The target is a DUF3263 domain-containing protein from Actinomycetes.

Target sequence: MTSIMTTELLDFEEQWPRWSGRKDEAIRARFGVPPARYFQLLEHAIDTREALEARPILVRRLLRQRAVGGRRNAS

Starting nanobody, numbered sequentially: QVQLQESGGGLVQAGGSLRLSCAASGRIPSSGAMGWFRQAPGKEREFVATVIFEGDITVYADFVKGRFTLSRDNAKNMVYLQMNSLKPEDTAVYYCGAKRDTFRIGSPSYYDYWGQGTQVTVSS

Predicted starting complex, target first:
């Protein structure tokens, strides 16, 4: 029973741009969902025109990361 | 095959309320989602709100700002969109969509089933 606004996902990603165990804990605390679900919802958020208009720099960065994701390891 | 039937649209004055309903005939897997999109004339279909069945997670577009509430009656295979404090810019055809997974819930092209749409018109 969790209600999430799209902008909350974007705000959280700006506060926590790097992957870490601490971010995973913060995700569970803030949204009540597993980290895998959070990233799935973030993928949804960056698909919307609304998100691109509100946060163009963040959304374009995340879209770039999606586009090249298969080539990236821990670099 | 799943069919979706929307109802509850109509004409309402600004500040008013409407409750949209969507009935699904057939099974949508528990791994799936149902939700609402809207389309104003000359515009693309826009995400409004979707409930992910696993975990009962509801996600809203920012323009909703707490004015709309998505709820689900699992026993009746129904989702509802309670729309309060309606504004003229909410005028659109509202479509119920459903999908068998939760991949890209904000993208209309990733939905498996659609209803015919119900018109919502908000007069100033």
């Amino acid at each position: 029973m969790t209600s999430i606004m799209t902008t909350e996902l974007l705000d959280f990603e700006e506060q926590w741009p790097r992957w870490s165990g601490r971010k995973d804990e913060a995700i569970r605390a803030r949204f009540g969902v597993p980290p895998a679900r959070y990233f799935q919802l973030l993928e949804h958020a960056i698909d919307t025109r609304e998100a691109l208009e509100a946060r163009p720099i963040l959304v374009r960065r995340l879209l770039r990361q999606r586009a090249v994701g298969g080539r990236r390891n821990a670099s | 095959q799943v069919q979706l039937q929307e109802s509850g649209g109509g004409l309402v004055q600004a500040g008013g309320s409407l409750r949209l309903s969507c009935a699904a005939s057939g099974r949508i897997p528990s791994s799936g989602a149902m939700g609402w999109f809207r389309q104003a004339p000359g515009k693309e279909r826009e995400f409004v709100a979707t409930v992910i069945f696993e975990g009962d997670i509801t996600v809203y577009a920012d323009f909703v700002k707490g004015r709309f509430t998505l709820s689900r009656d699992n026993a009746k295979n129904m989702v509802y969109l309670q729309m309060n404090s309606l504004k003229p810019e909410d005028t659109a055809v509202y479509y119920c969509g459903a999908k068998r997974d939760t991949f890209r819930i904000g993208s209309p092209s990733y939905y498996d089933y659609w209803g015919q749409g119900t018109q919502v018109t908000v007069s100033s």

Nothing here comes from an assay: all structures and effects on binding are computed.

The first mutant changes nanobody serine 31 to threonine and threonine 102 to arginine. Ser31, in CDR1, has no stable contact; Thr102, in CDR3, hydrogen-bonds to target Arg37 and Gln40. The predicted annotation is strongly affinity-reducing. No reliable complex emerges. Repulsion from target Arg37 is plausible, though neither replacement is tested alone.

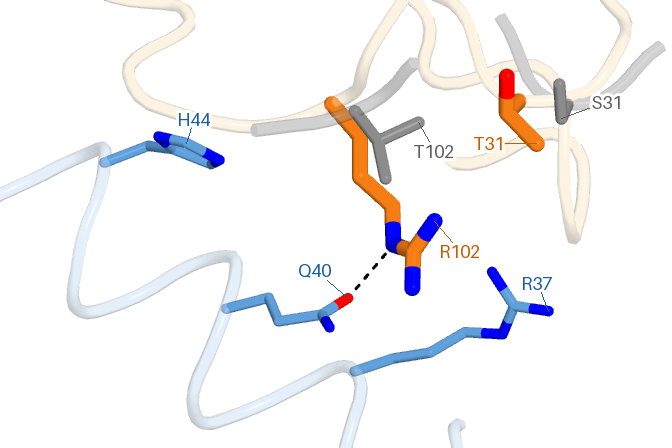
Threonine 102 to arginine and serine 31 to threonine, with target Arg37, Gln40 and His44 (old side chains gray, new orange, target blue). Each close-up shows one of several predicted models, with close polar atoms joined by dashes; the text goes by what most predictions agree on, which may be fewer bonds.

Next come aspartate 56 to glutamate and isoleucine 105 to alanine. Asp56, in CDR2, shares a backbone hydrogen bond with target Thr2, while Ile105 lies against target His44. The modelled effect is a large improvement, making this the working design. Glu56 grazes target Met1 and Thr2, and Ala105 still meets His44. Binder Thr50 and Ile57 gain contact with target His44 and Leu41, respectively. The smaller alanine may let the helix sit closer, but credit belongs to the pair.

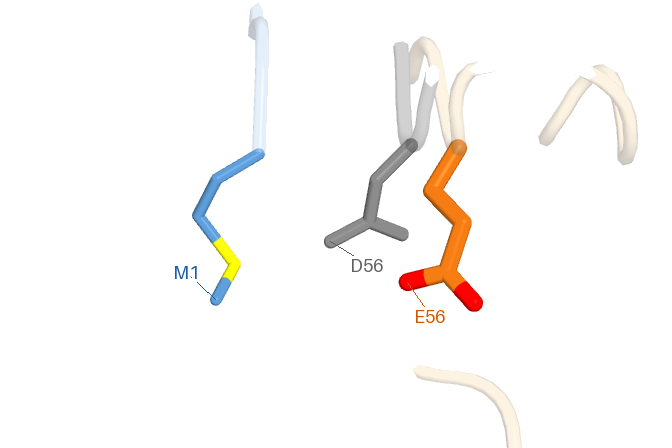
Aspartate 56 to glutamate, with target Met1.

Threonine 58 to valine alters a residue whose backbone pairs with target Thr2 and Ile4. Here, predicted binding gets better, and the replacement is kept. Val58 preserves the pairing and adds contact with target Met1, although binder Glu44 loses a salt bridge to target Arg49. Valine favors strands, and exchanging a hydroxyl for a methyl probably suits the nonpolar methionine.

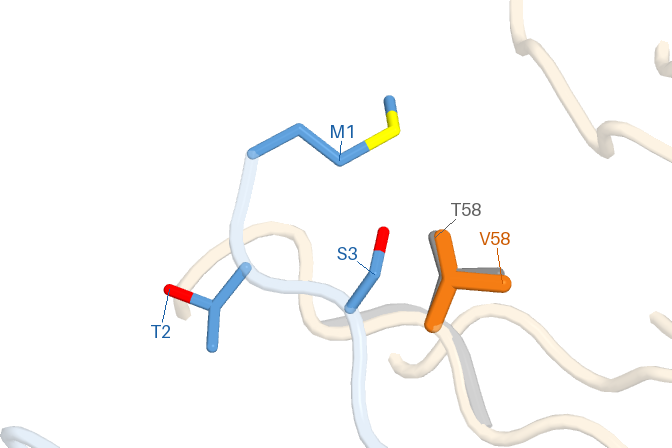
Threonine 58 to valine, with target Met1, Thr2 and Ser3.

Serine 107 to lysine lengthens a CDR3 side chain touching target Asp47. The computed annotation is strongly affinity-reducing. Lys107 keeps that contact and the Glu44 bridge returns, but binder Arg104 loses its salt bridge to Asp47. That loss may outweigh the gains in this particular CDR3 setting.

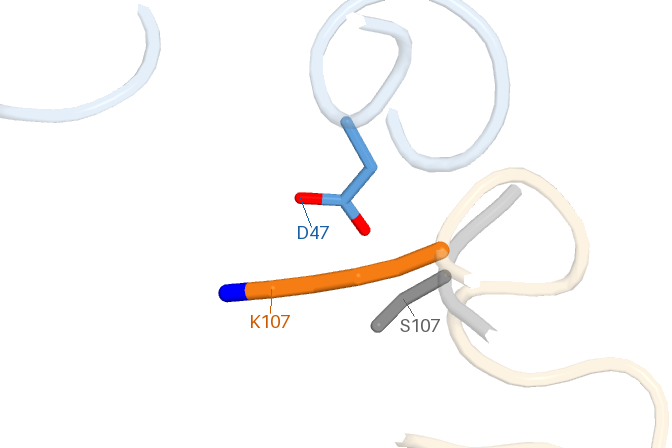
Serine 107 to lysine, with target Asp47.

Another mutant combines glutamate 56 to asparagine, threonine 102 to serine and serine 107 to tyrosine. In the working design, Glu56 meets target Met1 and pairs with Thr2, Thr102 brushes target Arg37 and Gln40, and Ser107 touches target Asp47. A large impairment is predicted. The complex is too uncertain to show which replacement matters.

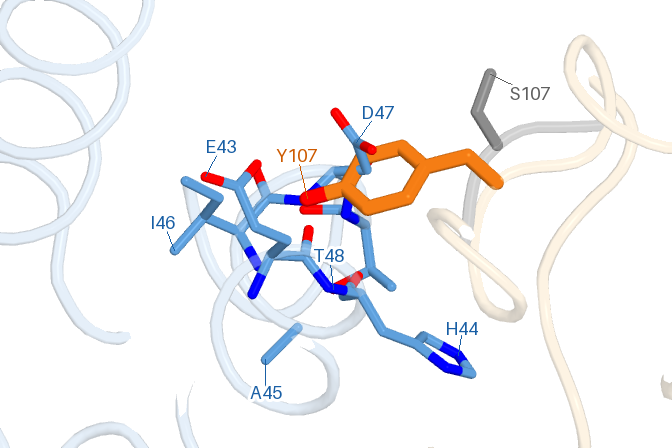
Serine 107 to tyrosine, overlaid on the earlier pose, with target Glu43 through Thr48.

Isoleucine 57 to threonine changes a CDR2 residue resting against target Arg37 and Leu41. Modelled binding gets much worse. Thr57 retains only Leu41, and new contacts from binder Glu54 and Val59 do not compensate. Isoleucine's longer hydrocarbon probably covers both the leucine and the arginine's nonpolar stem.

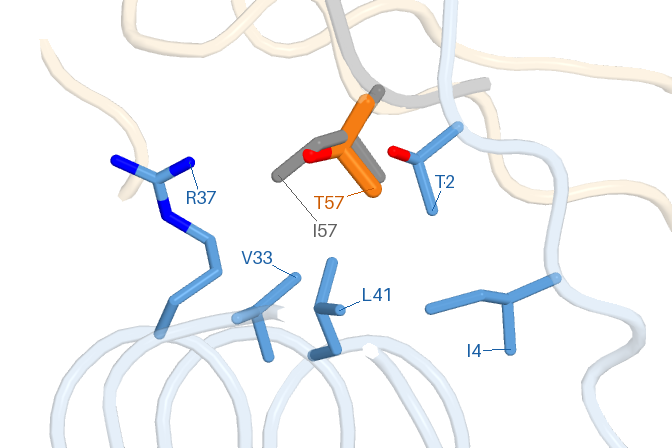
Isoleucine 57 to threonine, with target Thr2, Ile4, Val33, Arg37 and Leu41.

Threonine 102 to leucine, serine 107 to lysine and tyrosine 111 to tryptophan come together in CDR3. Thr102 skims target Arg37 and Gln40, Ser107 touches target Asp47, and Tyr111 has no stable contact. The predicted annotation is affinity-enhancing, and all three join the working design. Their own contacts hardly change, but binder Thr50 now hydrogen-bonds to target His44, which binder Val59 leaves, and the Glu44 bridge to target Arg49 returns. Lys107, harmful alone, now coexists with the Arg104 bridge, suggesting its effect depends on the surrounding loop.

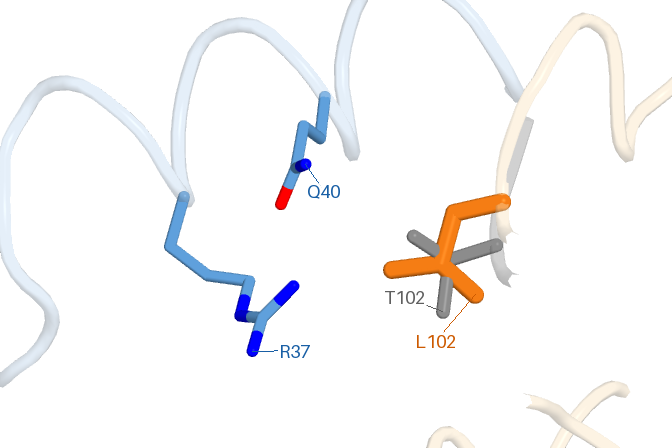
Threonine 102 to leucine, with target Arg37 and Gln40.

Arginine 104 to alanine is paired with tyrosine 110 to asparagine. Arg104 bridges to target Asp47 while lying against the like-charged target Arg66; Tyr110 makes no lasting contact. A severe impairment is expected. No dependable binding mode remains. Removing the salt bridge is a likely cause, though Tyr110 could support the loop.

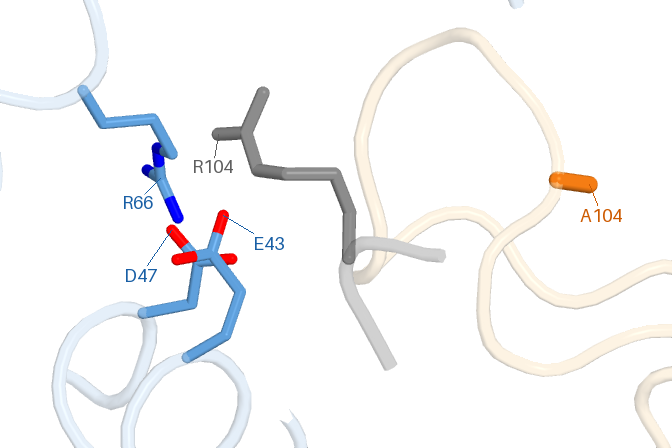
Arginine 104 to alanine, overlaid on the earlier pose, with target Glu43, Asp47 and Arg66.

The next replacements are threonine 50 to asparagine, glutamate 54 to isoleucine and leucine 102 to tyrosine. Thr50 hydrogen-bonds to target His44, Glu54 bridges to target Arg37, and Leu102 grazes Arg37 and Gln40. Predicted binding gets much worse. All three find different target partners: Asn50 brushes Ala67, Ile54 meets Leu52, and Tyr102 reaches Asp47, Leu63 and the Thr48 backbone. Losing two polar anchors may let the nanobody slide.

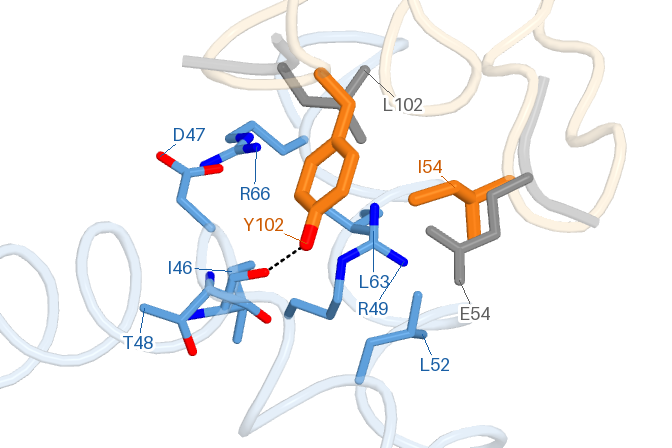
Leucine 102 to tyrosine and glutamate 54 to isoleucine, the old binder overlaid on the new pose, with target Ile46 through Arg49, Leu52, Leu63 and Arg66.

Threonine 50 to isoleucine, valine 58 to leucine and arginine 104 to threonine alter contacts with target His44, the N-terminal strand and Asp47, respectively. The modelled annotation is strongly affinity-reducing. The nanobody cannot be placed reliably. Isoleucine lacks the hydrogen-bonding hydroxyl and threonine lacks the charge, but individual effects cannot be separated.

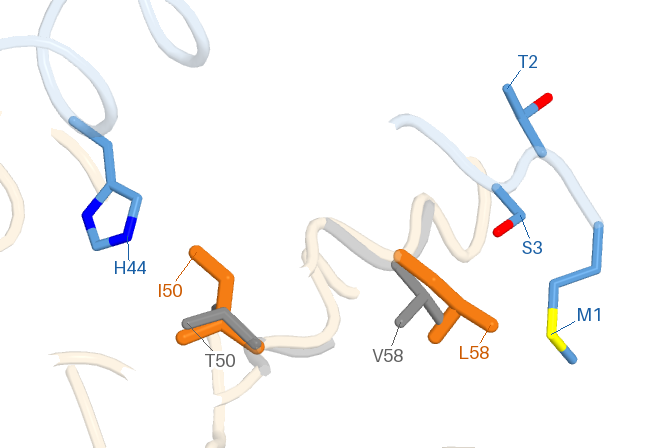
Valine 58 to leucine and threonine 50 to isoleucine, with target Met1, Thr2, Ser3 and His44.

Valine 58 to histidine accompanies tyrosine 110 to arginine. Val58 pairs with the target strand and touches its Met1, while Tyr110 has no regular partner. A large impairment is computed. The binding mode is unresolved. A polar ring may fit the strand site poorly, although Arg110 could also contribute.

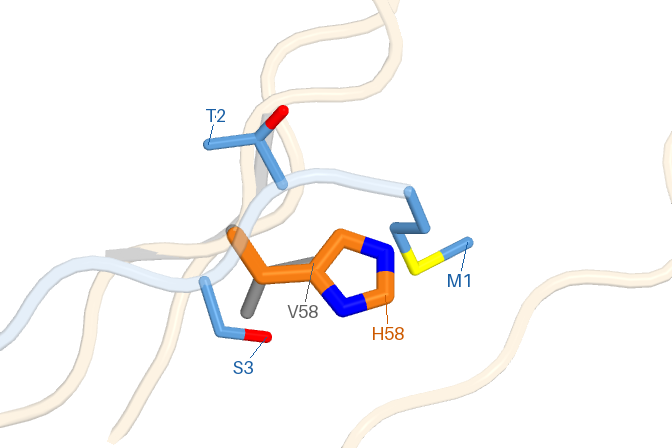
Valine 58 to histidine, overlaid on the earlier pose, with target Met1, Thr2 and Ser3.

Alanine 105 to asparagine replaces a methyl group lying against target His44. Binding is expected to get much worse. No convincing complex forms. Since the starting isoleucine also fits here, asparagine's polarity may matter more than its size.

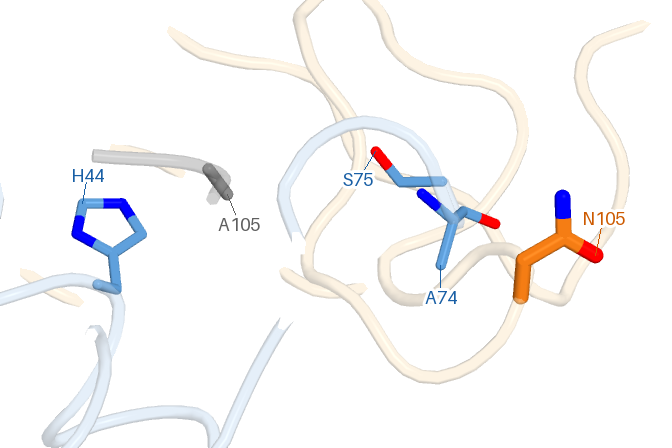
Alanine 105 to asparagine, overlaid on the earlier pose, with target His44, Ala74 and Ser75.

Leucine 102 to methionine comes with glycine 106 to alanine. Leu102 lightly contacts target Arg37 and Gln40; Gly106 skims target His44, Asp47 and Thr48. The predicted annotation is strongly affinity-reducing. Placement becomes uncertain. Even a methyl at 106 might crowd the helix, though methionine's part is unknown.

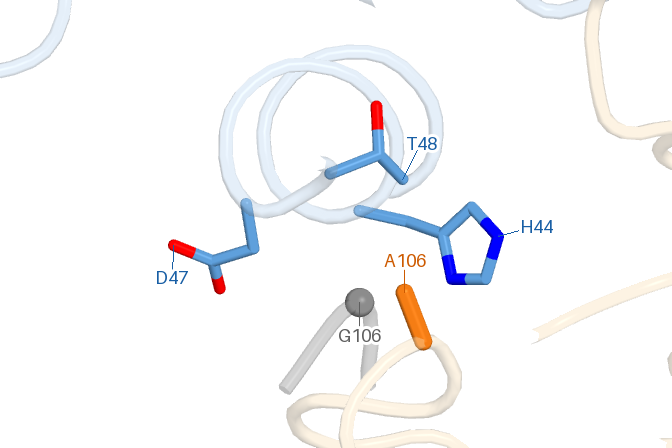
Glycine 106 to alanine, with target His44, Asp47 and Thr48.

Leucine 102 to phenylalanine, glycine 106 to aspartate and lysine 107 to glycine change the CDR3 face running from target Arg37 to Thr48. A major impairment is predicted. No trustworthy arrangement emerges. Besides adding bulk, the set puts a negative charge near target Asp47 and removes the lysine touching it, which may be unfavorable.

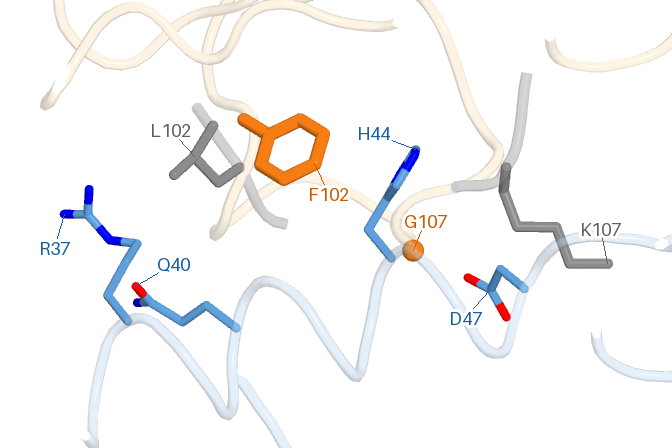
Leucine 102 to phenylalanine and lysine 107 to glycine, with target Arg37, Gln40, His44 and Asp47.

Glycine 106 to arginine introduces a positive charge where the loop brushes target His44, Asp47 and Thr48. Computed binding gets much worse. The complex is poorly defined, suggesting that a complementary charge cannot make up for limited room or lost backbone freedom.

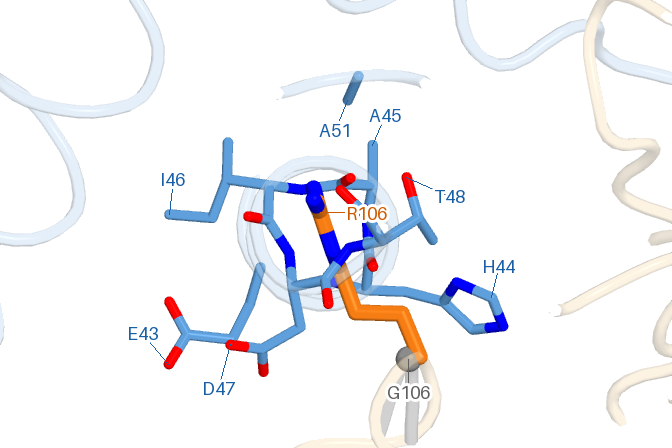
Glycine 106 to arginine, overlaid on the earlier pose, with target Glu43 through Thr48 and Ala51.

Glycine 106 to tyrosine offers that same target patch an aromatic ring. The modelled annotation is strongly affinity-reducing. No clear binding mode appears, so the apparent problem extends to uncharged side chains.

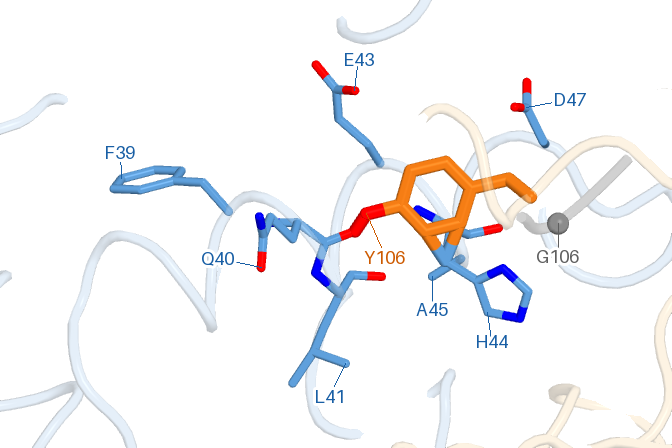
Glycine 106 to tyrosine, with target residues including Gln40, His44 and Asp47.

Another mutant carries threonine 50 to aspartate, isoleucine 52 to serine and phenylalanine 103 to threonine. Thr50 hydrogen-bonds to target His44, Ile52 grazes target Arg37 and Leu41, and Phe103 has no stable contact. A large impairment is expected. The nanobody shifts: Asp50 keeps the His44 bond, and both it and Ser52 engage Arg37. Binder Glu44 and Glu54 lose their salt bridges, and Glu56 its backbone bond to target Thr2. The new polar contacts apparently compete with the established arrangement.

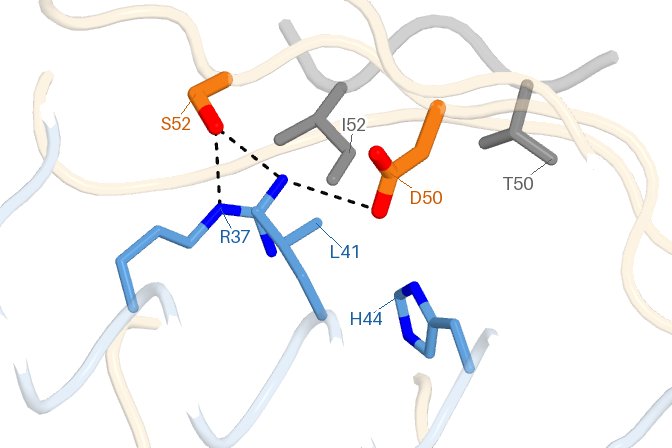
Threonine 50 to aspartate and isoleucine 52 to serine, with target Arg37, Leu41 and His44.

Glycine 106 to isoleucine sets a branched hydrocarbon beside target His44, Asp47 and Thr48. Predicted binding gets much worse. The model again finds no reliable fit, consistent with a need for glycine's size or flexibility.

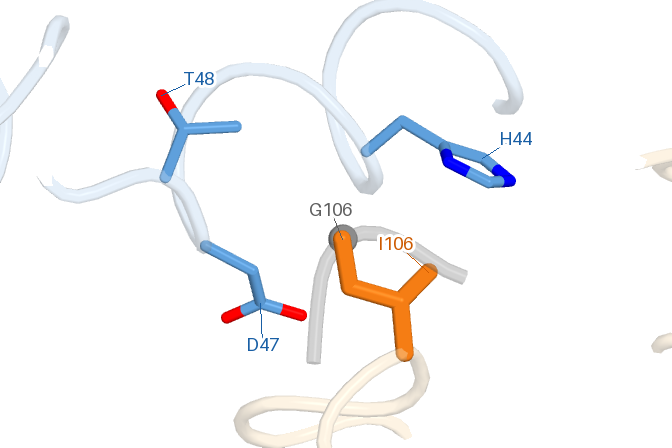
Glycine 106 to isoleucine, with target His44, Asp47 and Thr48.

Arginine 104 to tyrosine exchanges the residue that bridges to target Asp47 and lies beside target Arg66. The computed annotation is strongly affinity-reducing. Tyr104 only grazes both, and binder Glu56 loses target Met1. The salt bridge seems worth more than relief from the neighboring positive charge.

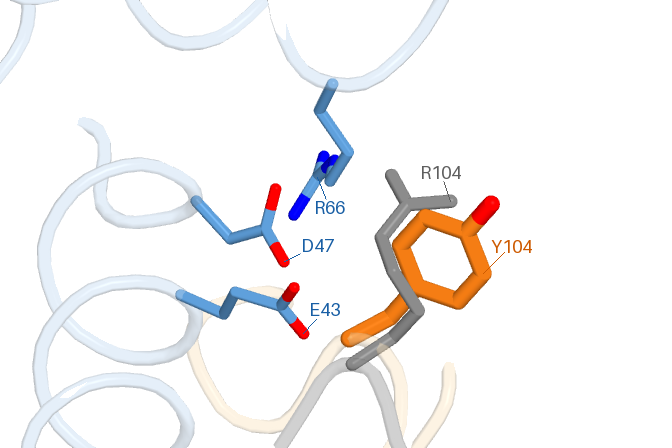
Arginine 104 to tyrosine, with target Glu43, Asp47 and Arg66.

The best design carries Glu56, Val58, Leu102, Ala105, Lys107 and Trp111. It has a confidently modelled interface and is predicted to bind far better than the start.

Final sequence: QVQLQESGGGLVQAGGSLRLSCAASGRIPSSGAMGWFRQAPGKEREFVATVIFEGEIVVYADFVKGRFTLSRDNAKNMVYLQMNSLKPEDTAVYYCGAKRDLFRAGKPSYWDYWGQGTQVTVSS

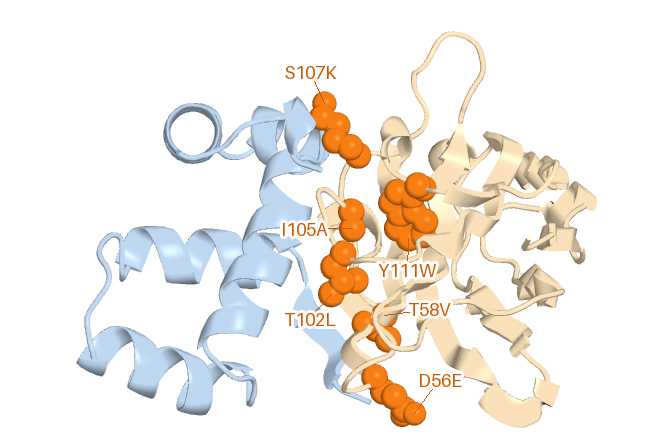
The final complex, target pale blue and nanobody pale orange, with changed side chains as orange spheres.

The predictions favor a binder that pairs with the target's N-terminal strand and fits closely along its Arg37 to Asp47 helix. Binder positions 56, 58 and 60 supply the backbone pairing, with valine at 58 against target Met1. Along the helix, they favor isoleucine at 57 over target Leu41 and Arg37, Thr50's hydroxyl and a nonpolar residue at 105 against target His44, and glycine at 106. Salt bridges join binder Arg104 to target Asp47, Glu54 to target Arg37, and Glu44 to target Arg49, with the first best supported by a single replacement. The predictions disfavor any side chain tried at 106, a polar residue at 57 or 105, removing the charge at 104, and introducing Lys107 without its accompanying loop replacements.